Side-chain changes in a minibinder designed against 6-carboxy-5,6,7,8-tetrahydropterin synthase

The target, bacterial 6-carboxy-5,6,7,8-tetrahydropterin synthase: MFELMVETSFSAAHRLKVGNKKCENLHGHNWKVQLFLSANELNKAGIVLDFKEAKRRLKKVAEPLDHSYLNELPFFKKIGPTSENIAGYLYQKLKVLFAKNKKIKINKVTVWESEGSTASYFS

The starting binder, 91 residues long: VNVELLSIELKKKIVAEGGLEVYFLDLTIRADDRKYAVIVFAAKQEDASWDDLEISIVYFKDENGEEVPKSEIDDEVKDKVKEFVKEKLSQ

Modelled complex:
């Protein structure tokens, strides 16, 4: 089994409830996003997928989040824009983009809210 | 520290539910002899004073495009960045 990782980033603002009394500071983050793909087989060129293509798809999914106020995006109006929910959102969007690649599995999406702080979504 | 504004651009403004105005800015500054790219987000209620502008510095990037931790940036530089943002938006 082979695994690939590609990454990108986006910068966005959000407000979250934190504890009982510390909610709603505007927080801007530069989120790093890592996509982990796996496959049992290599193609004839000896690769799972071209890294440039994998990164292009990751950037495409992340682009609507960049320079946005996440709380106003439809997906995040019912669920807060936490790093966990951002990872889940990105995973679901990527699943659509990889639906035609039957031999490739999305293992997880990892979102770095800051240095040393990550959230991952698995299926 | 000598802080010079080299450029400032309002990339986007949105009005969120409840009248919250959110601003997205890209800056380039020089602090002493070092050049930084800076991403800044700001917000205020539409009927609030500009003195109530909430400013969040997202990151600094150096000339090599590498992120510089905010803890390594002098508070005077961060304060100056916030002043530049406030001046830009309140014009």

The site comprised the target's strand residues Ser11 to Ala13 and His27 to Asn30, loop residues Arg15, Asn25, Leu26 and His67 to Tyr69, and helical Glu72. The binder faced it with four strands. Nothing here was made or assayed; all structures and outcomes were computed. Each mutant was compared with the parent, meaning the leading design at that point.

1. The first mutant had tyrosine in place of Phe41, on binder strand 3, which lay against the target's Ser11, Ala12, Ala13 and Gly28. The change was predicted to be harmful. Tyrosine kept those neighbours and hydrogen-bonded to the backbone of Ser11 and Ala12, while binder Ile14 left target Tyr69. The new bonds may not have repaid the cost of burying a polar group.

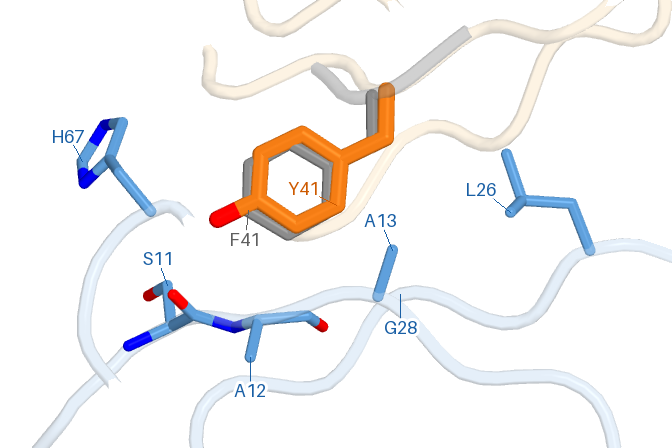
Tyrosine in place of Phe41 near target Ser11, Ala12, Ala13 and Gly28, with the old side chain gray, the new one orange and target residues blue. Throughout, dashed lines are the polar contacts of just the one model drawn; the text goes by what most predictions agree on, which may be fewer bonds.

2. Aspartate went in place of Glu17, on strand 1, which made a backbone hydrogen bond to target Glu72 despite their like charges. The predicted effect was neutral, and glutamate stayed. Aspartate added a salt bridge to target Lys77 but remained near Glu72, so the repulsion presumably persisted.

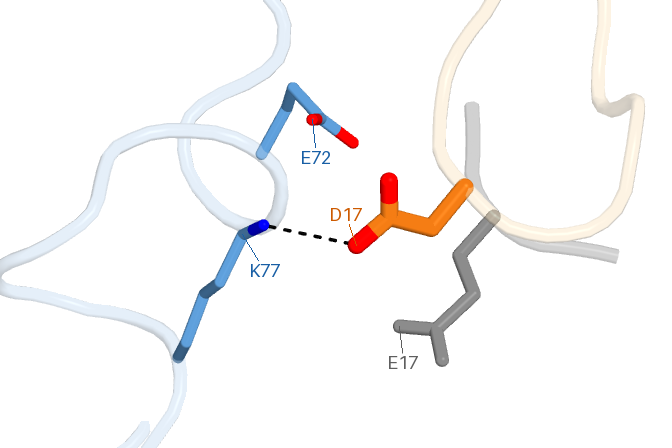
Aspartate in place of Glu17, with target Glu72 and Lys77.

3. Glycine was put in place of Leu20, a strand 2 residue resting on the target's Arg15 and Tyr69. Computed binding went down. Glycine only grazed target Leu26, and the binder shifted, picking up other contacts but losing those of its Ala16 and Glu17 with target Glu72. A substantial side chain here probably helped seat the sheet.

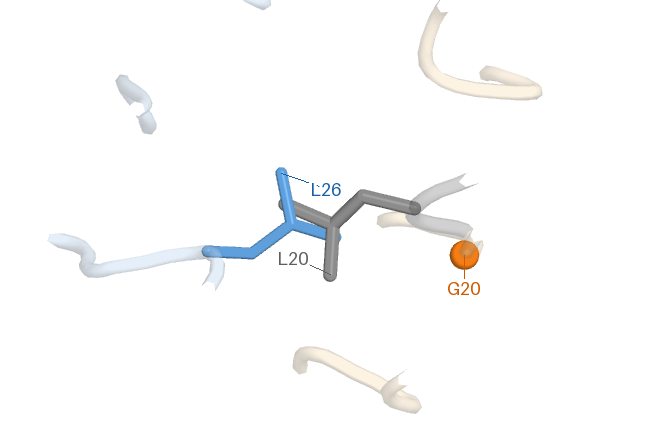
Glycine in place of Leu20 near target Leu26, with the parent superposed on the mutant.

4. Next came phenylalanine in place of Tyr59, on strand 4 beside target Asn30. This was predicted to be harmless but no improvement, and was not kept. The ring still met Asn30, and binder Ile39 reached target Ser11. The hydroxyl apparently contributed little.

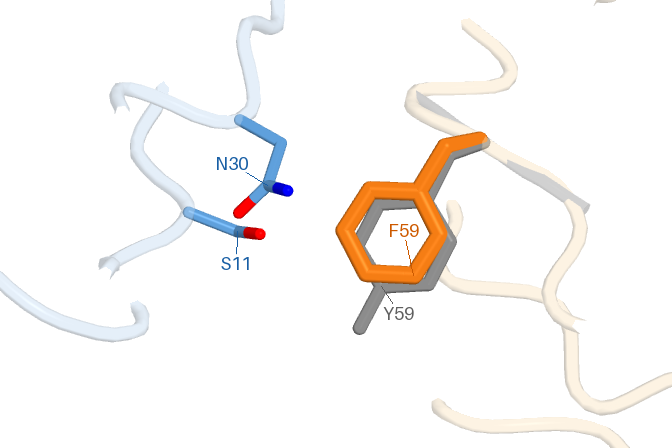
Phenylalanine in place of Tyr59, with target Ser11 and Asn30.

5. This mutant carried asparagine in place of Val58, which covered the target's Gly28, His29 and Asn30 from strand 4. The result was a large predicted loss. Asparagine retained those contacts and even hydrogen-bonded to target Ser11 and the backbone of His29 and Asn30. Valine suits a strand and sheds water cheaply, and the amide probably lost more on those grounds than its bonds returned.

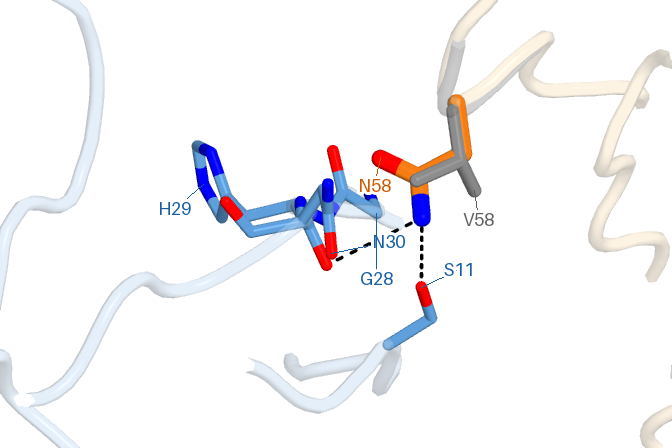
Asparagine in place of Val58, with target Ser11, Gly28, His29 and Asn30.

6. Leucine was tried in place of Phe24, whose ring extended from strand 2 to the target's His67, Ser68 and Tyr69. Computed binding went up, and this mutant became the parent. Leucine touched only His67, but binder Phe41 traded target Ser11 and Gly28 for Ser68, and binder Ser56 met target His27. The smaller side chain may have let its neighbours settle better.

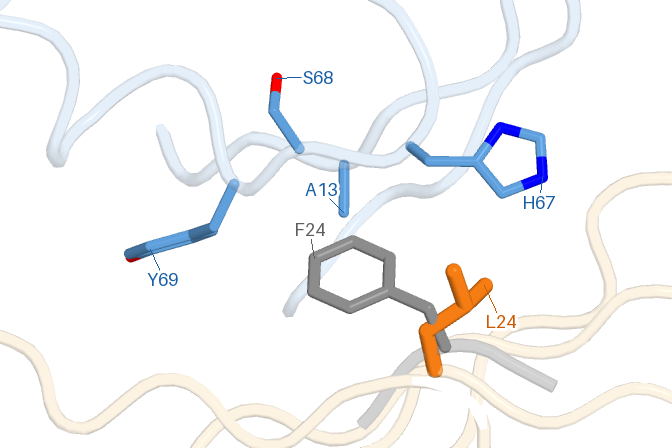
Leucine in place of Phe24, with target His67, Ser68 and Tyr69.

7. Aspartate was placed at position 54 on strand 4, where glutamate now touched the target's Asn25 and Leu26 and hydrogen-bonded to the Leu26 backbone. Predicted binding hardly moved, and the parent stood. The shorter acid gave up the packing against Leu26 but preserved the hydrogen bond and the Asn25 contact, which apparently sufficed.

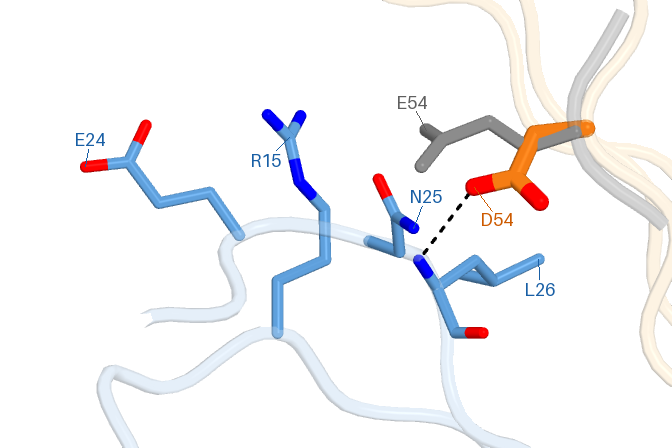
Aspartate in place of Glu54, with target Arg15, Asn25 and Leu26.

8. Alanine went in place of Val22, which sat against target Tyr69 from strand 2. The change was predicted to be strongly deleterious. Alanine made no lasting contact, and binder Leu20 and Ser56 parted from target Arg15 and His27, respectively. Valine seemed to fill a space beside the tyrosine that a lone methyl could not.

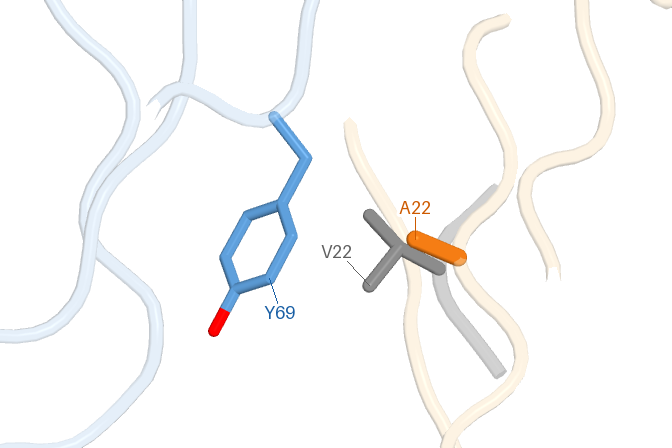
Alanine in place of Val22, with target Tyr69.

9. In a binder loop, glutamate was put in place of Lys70, which just brushed target Gly28. The charge reversal was predicted to be neutral and was set aside. Glutamate found no persistent partner, suggesting that this position was too peripheral for its charge to matter.

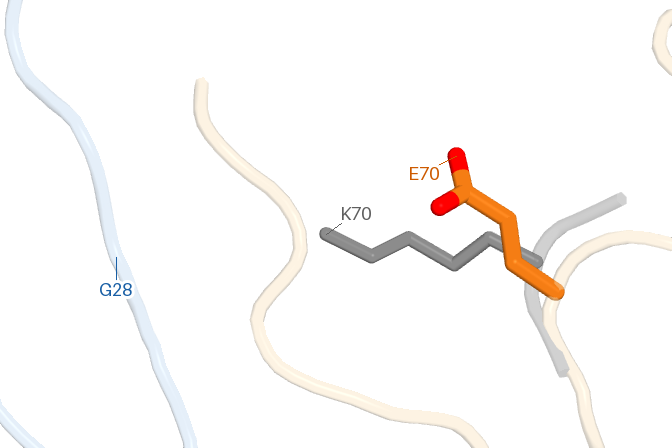
Glutamate in place of Lys70, with target Gly28.

10. Another mutant had tryptophan in place of Val22, the neighbour of target Tyr69. Computed binding fell sharply. The indole reached the target's Ser68, Tyr69 and Glu72 and hydrogen-bonded to the last, but binder Ile14 and Ala16 lost Tyr69, and binder Glu17 lost its bond to Glu72. Tryptophan probably crowded strand 1 away; taken with alanine, it suggested a space of about valine's size.

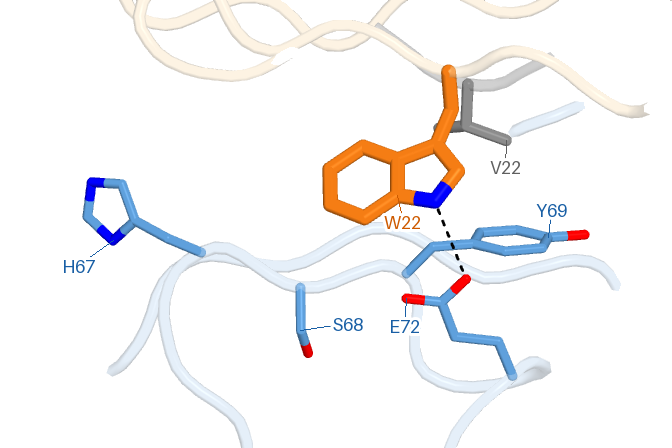
Tryptophan in place of Val22, with target Ser68, Tyr69 and Glu72.

11. Glutamate was substituted for Ser56, on strand 4, which touched target His27 and hydrogen-bonded to the backbone of target Gly28. A predicted loss followed. Glutamate kept both interactions and lay against Gly28 too, while binder Ala43 lost target Leu26. A long, charged side chain was probably hard to accommodate so near the target's main chain.

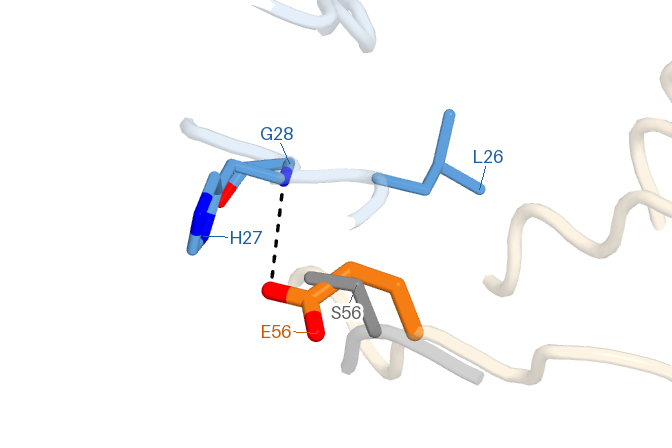
Glutamate in place of Ser56, with target Leu26, His27 and Gly28.

12. Tyrosine went in place of Leu20, still in contact with the target's Arg15 and Tyr69. This was predicted to be beneficial and was carried forward alongside Leu24. The partners were unchanged, so contacts alone did not explain the gain. A flat ring might cover a guanidinium group and another aromatic better than leucine, consistent with the cost of glycine here.

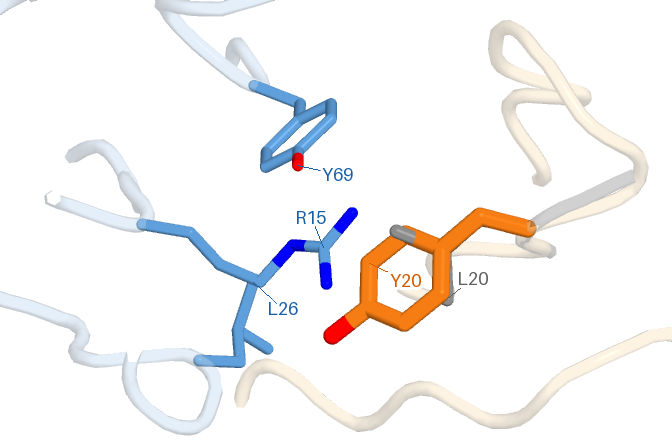
Tyrosine in place of Leu20, with target Arg15 and Tyr69.

13. Histidine was tried in place of Phe41, which by now lay against the target's Ala12, Ala13, His67 and Ser68. It was predicted to be very harmful. Histidine kept the alanines but exchanged His67 and Ser68 for target Ser11 and Gly28, and binder Glu17 lost its bond to target Glu72. As with tyrosine, polarity seemed unwelcome over this patch.

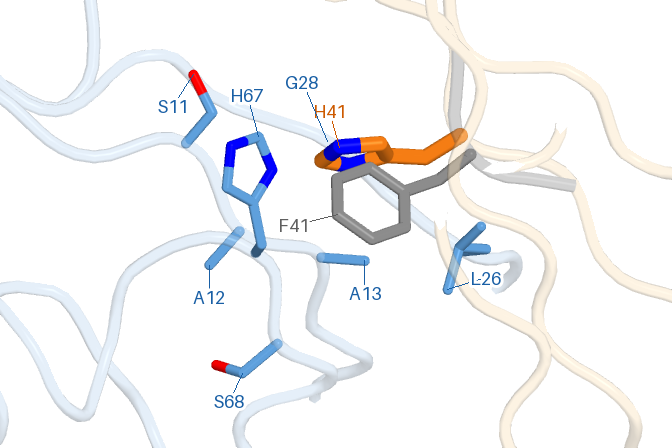
Histidine in place of Phe41, with target Ser11, Ala12, Ala13, Gly28, His67 and Ser68.

14. On strand 3, leucine went in place of Ala43, which touched target Leu26. Computed binding declined. Leucine reached target Arg15 as well, and binder Tyr20 hydrogen-bonded to target Tyr69, but binder Ala16 lost that tyrosine. The added bulk may have disturbed an already close fit.

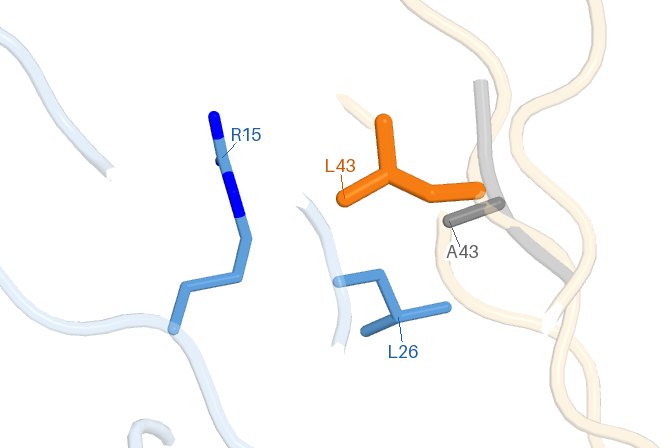
Leucine in place of Ala43, with target Arg15 and Leu26.

15. Leucine was put in place of Ile39, a strand 3 residue with no consistent target contact. The outcome was a predicted gain, and Leu39 joined Tyr20 and Leu24 in the parent. Leucine reached target His67, already flanked by binder Leu24 and Phe41. Moving the branch one carbon outward probably extended the nonpolar cover over that ring.

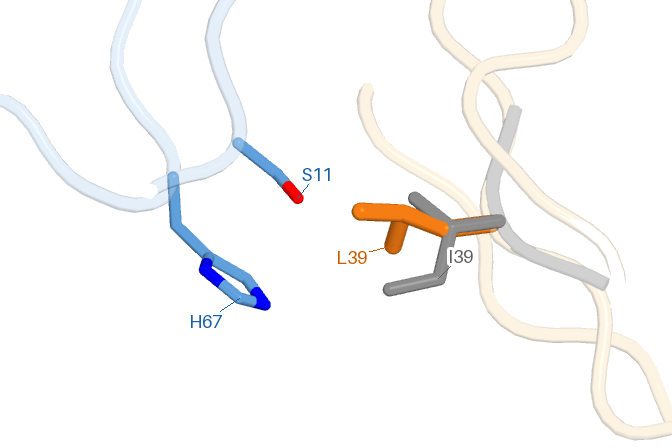
Leucine in place of Ile39, with target Ser11 and His67.

16. This mutant had alanine in place of Phe41, the ring contacting the target's Ala12, Ala13, His67 and Ser68. The change was predicted to be deleterious. Alanine touched only target Leu26. Binder strand 1 gained contacts, but binder Glu54 and Val58 lost target Asn25 and Asn30, respectively. Together, the substitutions at 41 implied a need for both bulk and nonpolar character.

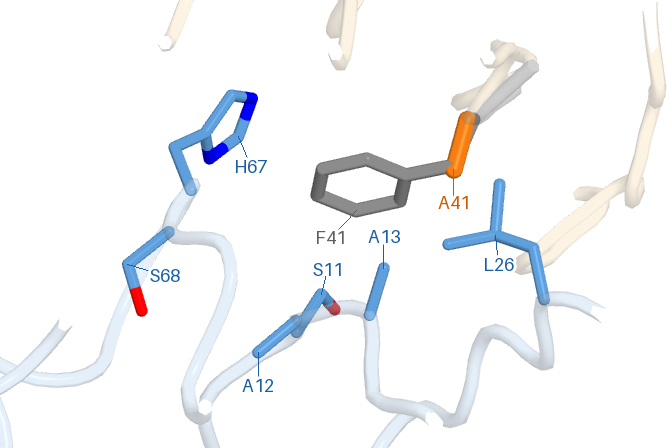
Alanine in place of Phe41, with target Ala12, Ala13, Leu26, His67 and Ser68.

17. Aspartate in place of Glu17, still backbone-bonded to target Glu72, was tested on the newer parent. Again the prediction was neutral, and glutamate stayed. The salt bridge to target Lys77 reappeared and the like charges remained close. The backbone bond was probably indifferent to which acid sat there.

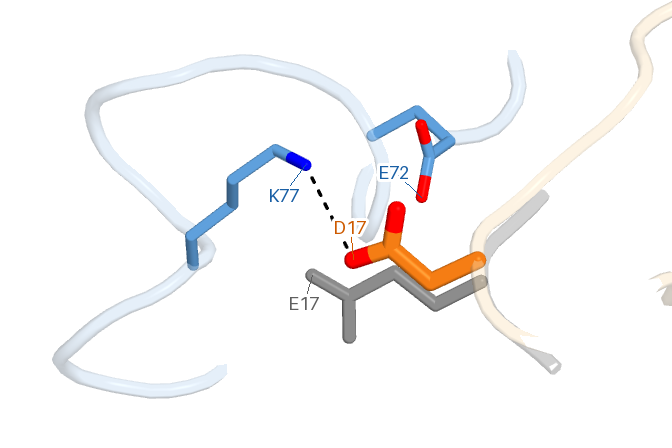
Aspartate in place of Glu17 in the newer parent, with target Glu72 and Lys77.

The best design overall carried Tyr20, Leu24 and Leu39: VNVELLSIELKKKIVAEGGYEVYLLDLTIRADDRKYAVLVFAAKQEDASWDDLEISIVYFKDENGEEVPKSEIDDEVKDKVKEFVKEKLSQ

Its predicted binding was far better than that of the starting binder, and its interface was modelled with confidence.

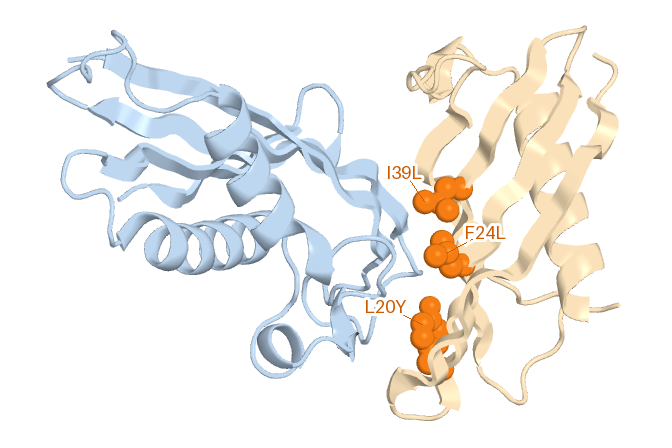
The final complex, with the target pale blue, the binder pale orange and the changed side chains as orange spheres.

For this target, the predictions favored a closely fitted, largely nonpolar sheet. Around the target's Arg15 and Tyr69, they preferred tyrosine at binder position 20 and valine at 22. Around target His67, they preferred leucines at 24 and 39, with phenylalanine at 41 also covering target Ala12 and Ala13. Along target Leu26 to Asn30, they favored compact residues: alanine at 43, serine at 56 and valine at 58. Either acid served at binder positions 17 and 54, either ring at 59 and either charge at 70.

The predictions argued against removing bulk at 20, 22 or 41, adding it at 22, 43 or 56, and introducing polar groups at 41 or 58. Extra hydrogen bonds or salt bridges were no guarantee of a predicted gain; every change that was kept appeared instead to refine the fit.